User: The site on RNA polymerase sigma factor SigI from Acetivibrio saccincola mixes greasy helical surfaces with charged side chains. How can a small helical binder cover the former while accommodating the latter?

Target: MYPDIINESVEKNKDNEEELAEHRRLELQQLKEQLKEWEIHFFDLIKESPKQESARLMVSQVVRFILSRRGMLEKTKESKTLPMDEIEKYLKIPRKKIETVQKYIIAVLLICTGDFHLIKEHVNFINGM

Starting binder: SKKKEWEKEEKELKKAAEKAVDKYEKKKKGGEDDEEIEELEEELDEVIYEYLLLSLRHLLPFL

In silico complex, binder last:
């Protein structure tokens, strides 16, 4: 680590905070706009966020299933709906359970497969707790 | 203890987000000017974004 770089990083940290806030705002707007294409309101994510570990496991199972099947993500994005028949058939999860977290699953899929680098970096950094 | 800290943080952010939603909806129904509504929407979006980050943090170990 060079001394000049360290000294400038103190000044850069203040500018970096403003830049990160702007990047966060831009990513937020991107996500909001993509969710709007799915007729999902941003505050719906509060209501549908999984509150228990069993629900988090279910969300993870569905996300991994959709991402693991060739062409399924693309078909899901084209139809703007989750593949409920296939989830029910292969994962044995009742449709009504999936519907309680459906909008949240869509948001996770959009984040995982899109250009949401700040969200992904923030979550990975905190996961090391 | 870490689980207890996460649950407390999530509860507080959820409560803040719900309060922000209520504030936004009341102001919008009351016909406040567009600038005030935009400011409230930005505040609401920020709170929801913070909640989402926390929610994703709890989901990640299962992915």

Expert: Nonpolar side chains can shield the greasy surfaces from water, while polar ones need partners or solvent. Every structure and binding outcome here is computed rather than measured.

User: For the first trial, is Glu50Gln a good or bad idea for binding?

Expert: Neither, really: predicted binding holds steady. This second-helix position has no consistent target contact as either residue, so its charge seems dispensable. The starting design remains the running best.

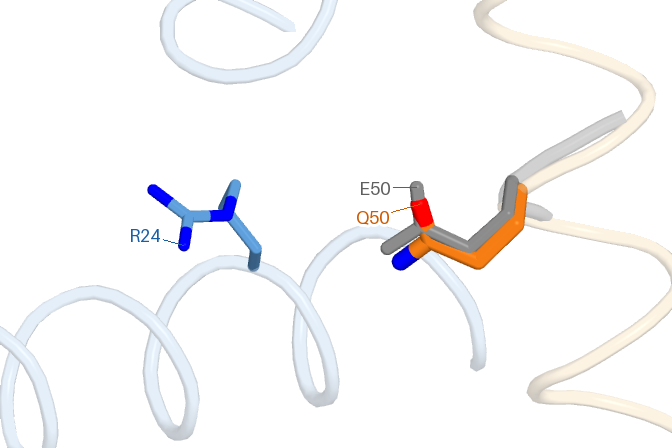
Glu50Gln near target Arg24, with the old side chain gray, the new one orange and target residues blue. The close-ups each come from a single predicted structure, whose polar contacts are dashed; the discussion ignores those that don't recur across predictions.

User: After Lys14Ala/Tyr49Phe, how well does the binder bind?

Expert: Better, the predictions say, and the pair enters the running best. In the first helix, Lys14 lay against target Ile46 and Lys51, whereas alanine only grazes Ile46. In the second, Phe49 keeps tyrosine's contacts with target Arg24, Leu28 and Ile119 and adds Phe42. Shedding a hydroxyl may suit that greasy patch, but either replacement could be responsible.

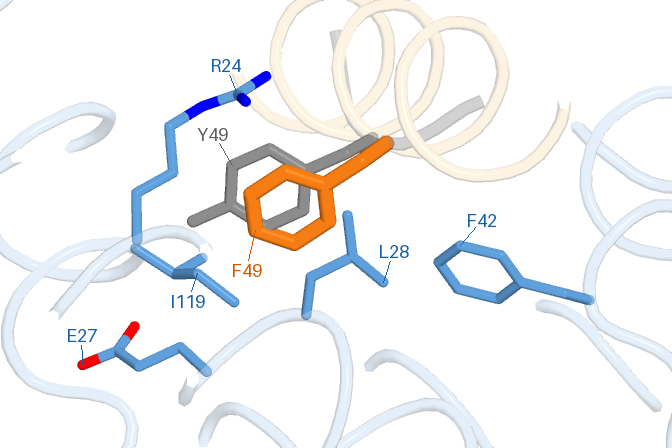
Tyr49Phe beside target Arg24, Leu28, Phe42 and Ile119.

User: Would you classify Leu52Met as enhancing, neutral or detrimental?

Expert: Neutral for predicted affinity, so leucine stays. In the middle of the second helix, methionine still meets target Leu45 and also reaches Tyr104, while binder Ile48 loses target Ile46. One flexible nonpolar side chain apparently substitutes for another.

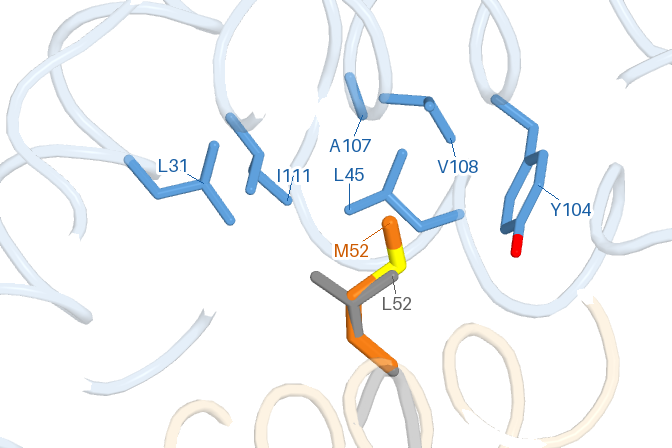
Leu52Met among target Leu31, Leu45 and Tyr104.

User: Is the effect of Phe49Val on affinity positive, negative or null?

Expert: Negative, as modelled, so the ring stays. Valine touches target Leu28 and Phe42 but loses Arg24 and Ile119, and binder Glu41 loses its salt bridge to target Lys32. Valine is probably too short to span this patch.

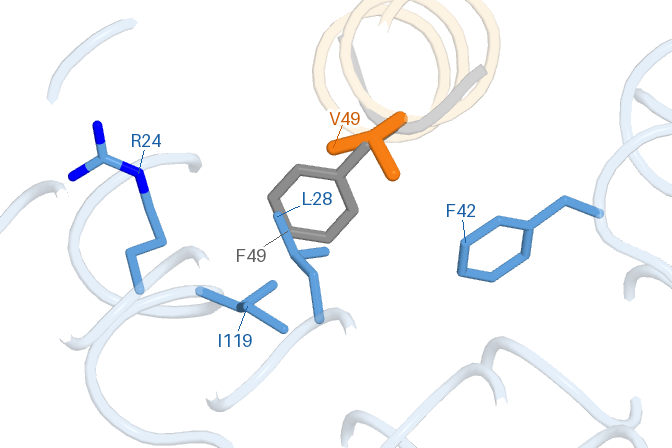
Phe49Val with target Arg24, Leu28, Phe42 and Ile119.

User: Is Asp45Trp/Phe49Asp a good or bad idea?

Expert: A bad idea: predicted binding drops, and neither is kept. Binder Asp45, a turn from Phe49, formed a salt bridge with target Lys32 and touched Leu28 and Phe42; tryptophan rests on Arg25 instead. Asp49 retains only target Leu28. Both losing the bridge and putting charge on a greasy surface could hurt.

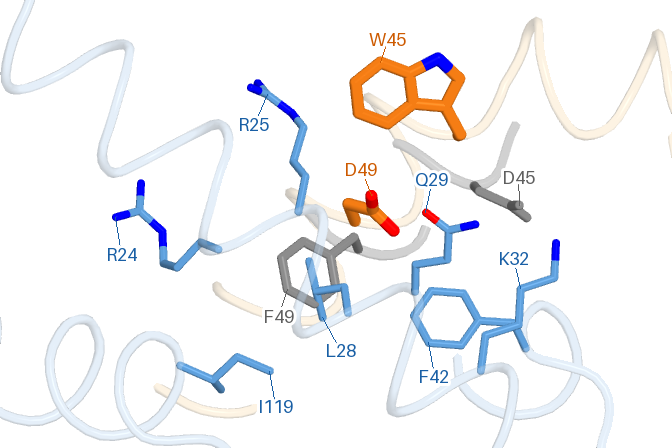
Asp45Trp/Phe49Asp near target Arg25, Leu28, Lys32 and Phe42.

User: How well does it bind after Leu56Ile?

Expert: Less well, by prediction, so leucine remains. Late in the second helix, Leu56 sits against target Val123, whereas isoleucine merely brushes Tyr104, Val108, Ile111 and Val123. The two are equally large, so branching next to the backbone probably spoils the fit.

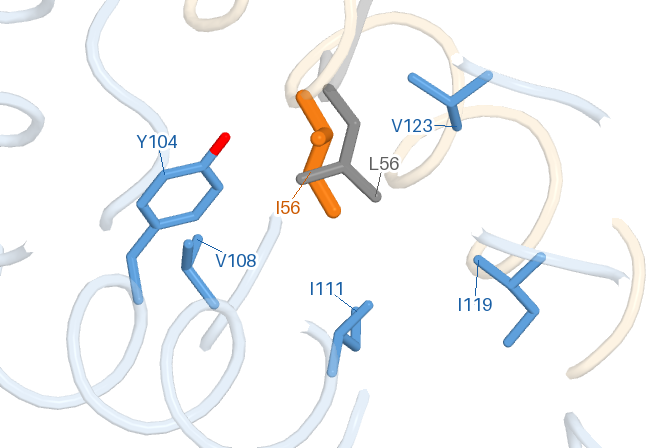
Leu56Ile amid target Tyr104, Val108, Ile111 and Val123.

User: Is Tyr51Asp enhancing, neutral or detrimental?

Expert: Detrimental in the predictions, and it is dropped. This second-helix tyrosine covers target Ile46 and Ser49 and hydrogen-bonds to the serine. Aspartate hardly reaches either, and binder Ser55 also loses its bond to that serine. A short, charged group seems a poor cover here.

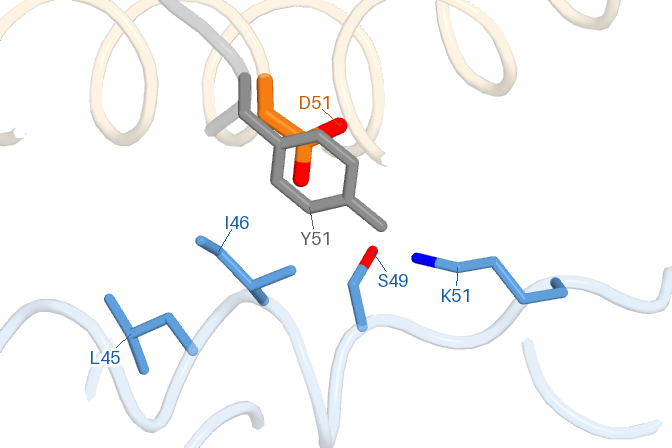
Tyr51Asp beside target Ile46 and Ser49.

User: Is Trp6Leu positive, negative or null?

Expert: Null for computed affinity, and tryptophan stays. Early in the first helix, it leans on target Ile126 and Met129, while leucine finds no lasting partner. Those contacts appear to contribute little.

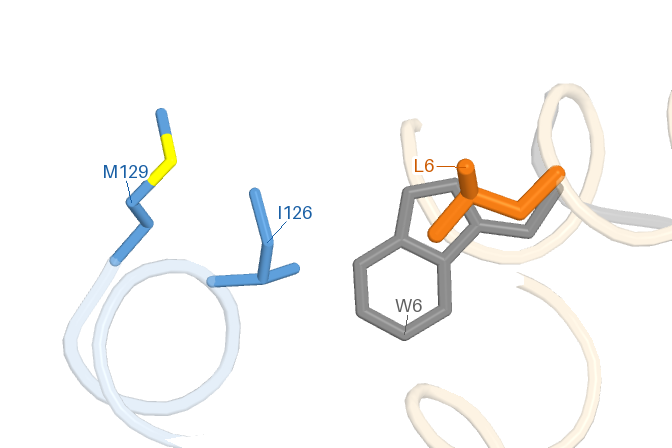
Trp6Leu near target Ile126 and Met129.

User: Is Leu59Ala a good or bad idea?

Expert: A very bad idea: predicted binding falls sharply, so it is discarded. At the end of the second helix, leucine nestles against the target's Arg56, Val59 and Val108. Alanine touches only target Tyr104, probably leaving a nonpolar hollow unfilled.

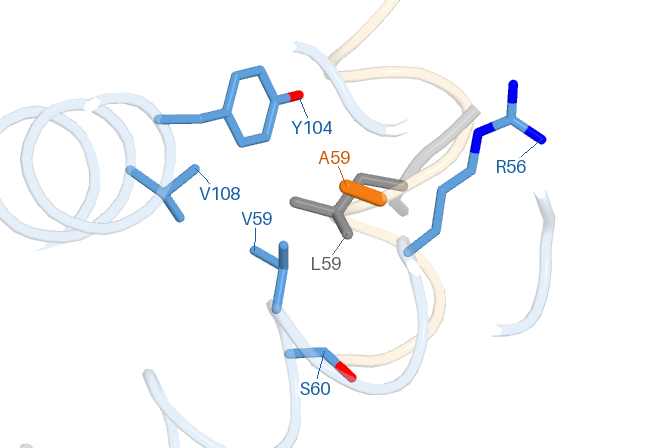
Leu59Ala with the target's Arg56, Val59, Tyr104 and Val108.

User: How well does it bind after Glu46Arg/Leu52Gln?

Expert: Far less well, as modelled, and neither carries forward. Reversing the charge at second-helix position 46 removes a salt bridge to target Arg24. Gln52 still touches target Leu45, but brings a polar amide into greasy surroundings. Either could be costly, and their shares cannot be separated.

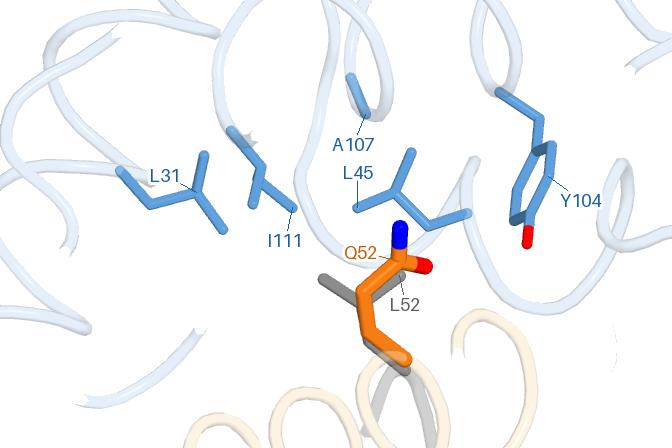
Leu52Gln among target Leu31, Leu45 and Tyr104.

User: How would you classify Lys3Glu?

Expert: Enhancing, according to the predictions, and it joins the running best. Near the binder's N-terminus, lysine formed a salt bridge with target Glu53; glutamate has no steady partner. Elsewhere, binder Leu54 gains target Ile126 and binder Leu63 gains target Arg64, while other contacts disappear. These shifts do not clearly explain the gain.

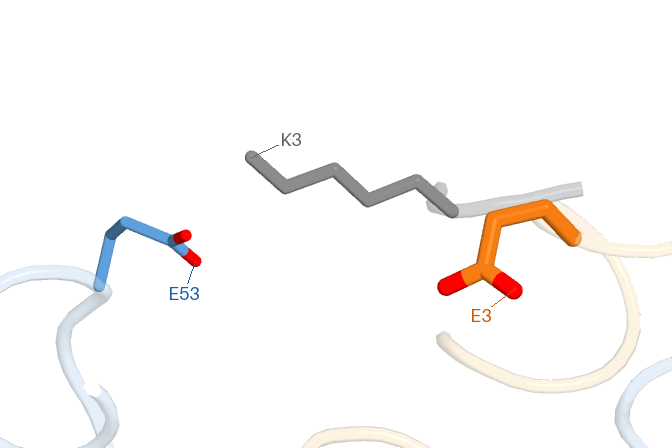
Lys3Glu near target Glu53.

User: Is Phe49Tyr/Leu59Thr positive, negative or null?

Expert: Negative for predicted affinity, so the running best stands. Tyr49 loses target Phe42. Thr59 keeps leucine's current partners, the target's Arg56, Val59 and Tyr104, and adds a hydrogen bond to Tyr104. Both replacements put hydroxyls on largely nonpolar surfaces, which may cost more than that bond repays.

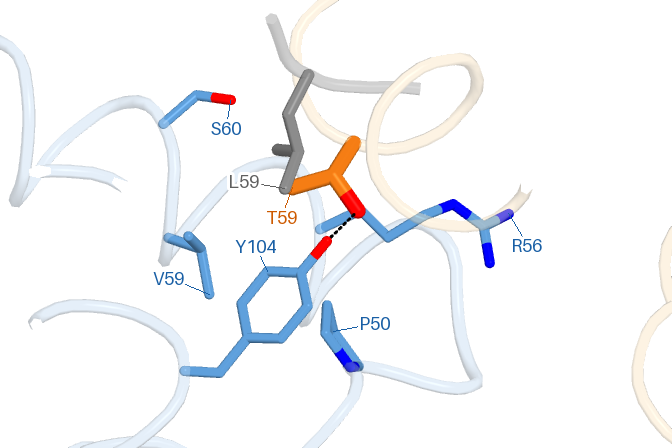
Leu59Thr with the target's Arg56, Val59 and Tyr104.

User: Is Glu25Asp/Glu42Val a good or bad idea?

Expert: A bad idea: modelled binding weakens, and both glutamates stay. Glu25 in the first helix only skims target Phe43, and Glu42 in the second skims target Arg25; neither replacement holds a contact. Such small losses explain little, though aspartate and valine both favor helices less than glutamate does.

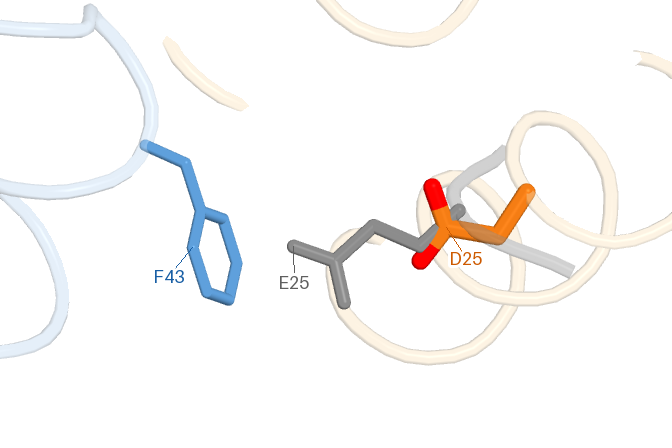
Glu25Asp near target Phe43.

User: After Leu59Val, how well does it bind?

Expert: Better, by prediction, and valine enters the running best. It keeps the target's Arg56 and Val59 and trades Tyr104 for Val108, while binder Ser55 gains a backbone hydrogen bond with target Tyr104. A compact nonpolar group may seat the helix better, with alanine too small and threonine possibly too polar, although threonine was never tried alone.

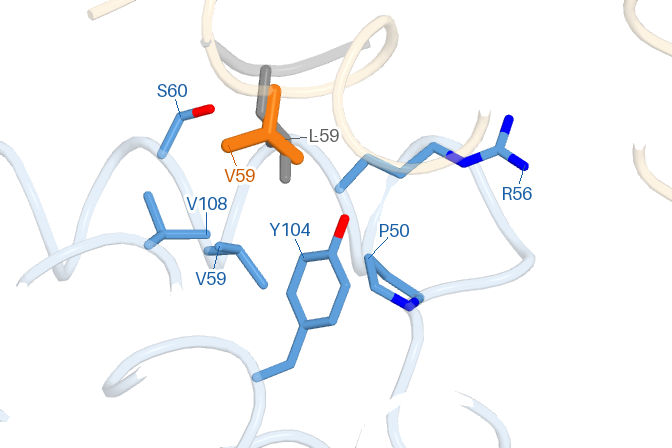
Leu59Val with the target's Arg56, Val59, Tyr104 and Val108.

User: Is Tyr51His enhancing, neutral or detrimental?

Expert: Neutral, as computed, so tyrosine stays. Histidine loses target Ser49 but still covers Ile46. Since aspartate fared worse here, a ring against that isoleucine seems to matter more than the hydrogen bond.

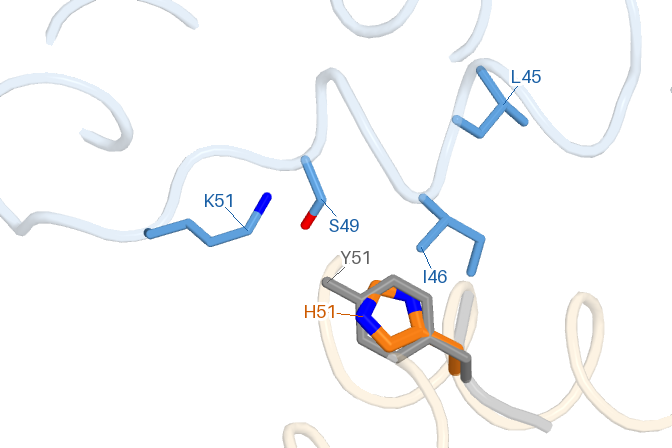
Tyr51His beside target Ile46 and Ser49.

User: Is Glu10His positive, negative or null?

Expert: Strongly negative for predicted affinity, and it is rejected. This first-helix glutamate now barely reaches target Arg56; histidine lies against target Lys51 instead. Binder Glu41 loses its bridge to target Lys32, and binder Ser55 its backbone bond with target Tyr104. Removing negative charge near basic residues may hurt, but the local contacts hardly explain so large a drop.

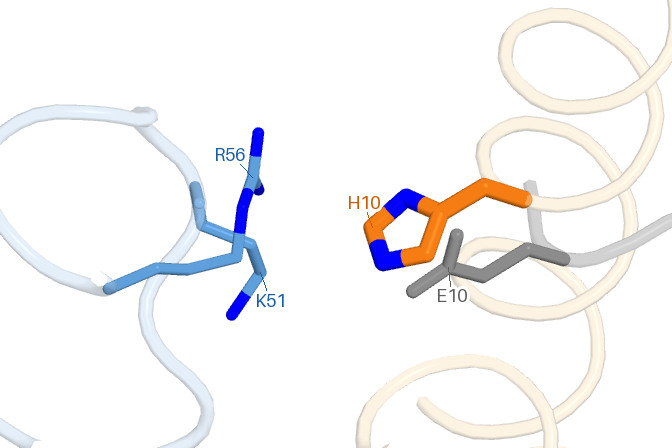
Glu10His near target Lys51 and Arg56.

User: Which design is best overall, and what does this target want?

Expert: The best carries Lys3Glu/Lys14Ala/Tyr49Phe/Leu59Val. It is predicted to bind far better than the start, with a confidently modelled interface.

Final binder: SKEKEWEKEEKELAKAAEKAVDKYEKKKKGGEDDEEIEELEEELDEVIFEYLLLSLRHVLPFL

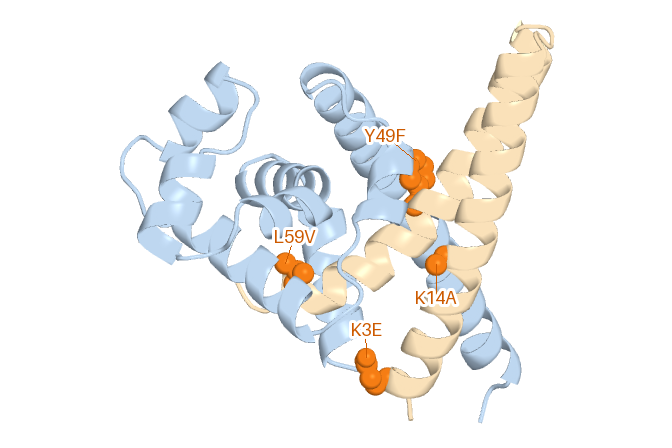
The final complex, with the target pale blue, the binder pale orange and side chains that differ from the start as orange spheres.

The predictions favor an interface carried mainly by the binder's second helix. Position 49 suits phenylalanine against target Leu28 and Phe42, and position 51 a ring over target Ile46. Position 52 accepts leucine or methionine against target Leu45, position 56 prefers leucine against target Val123, and position 59 does best with valine against the target's Val59 and Val108.

Around that core, the final model pairs binder Glu41 and Asp45 with target Lys32, binder Glu46 with target Arg25, and binder Ser55 with target Ser49 and Tyr104. Glutamate is also favored at binder positions 3 and 10, for less clear reasons.

The predictions argue against valine at binder position 49, aspartate at 51, isoleucine at 56, alanine at 59 and histidine at 10. Polar groups in the greasy core and loss of the flanking acids also look unfavorable, though that evidence comes largely from paired replacements.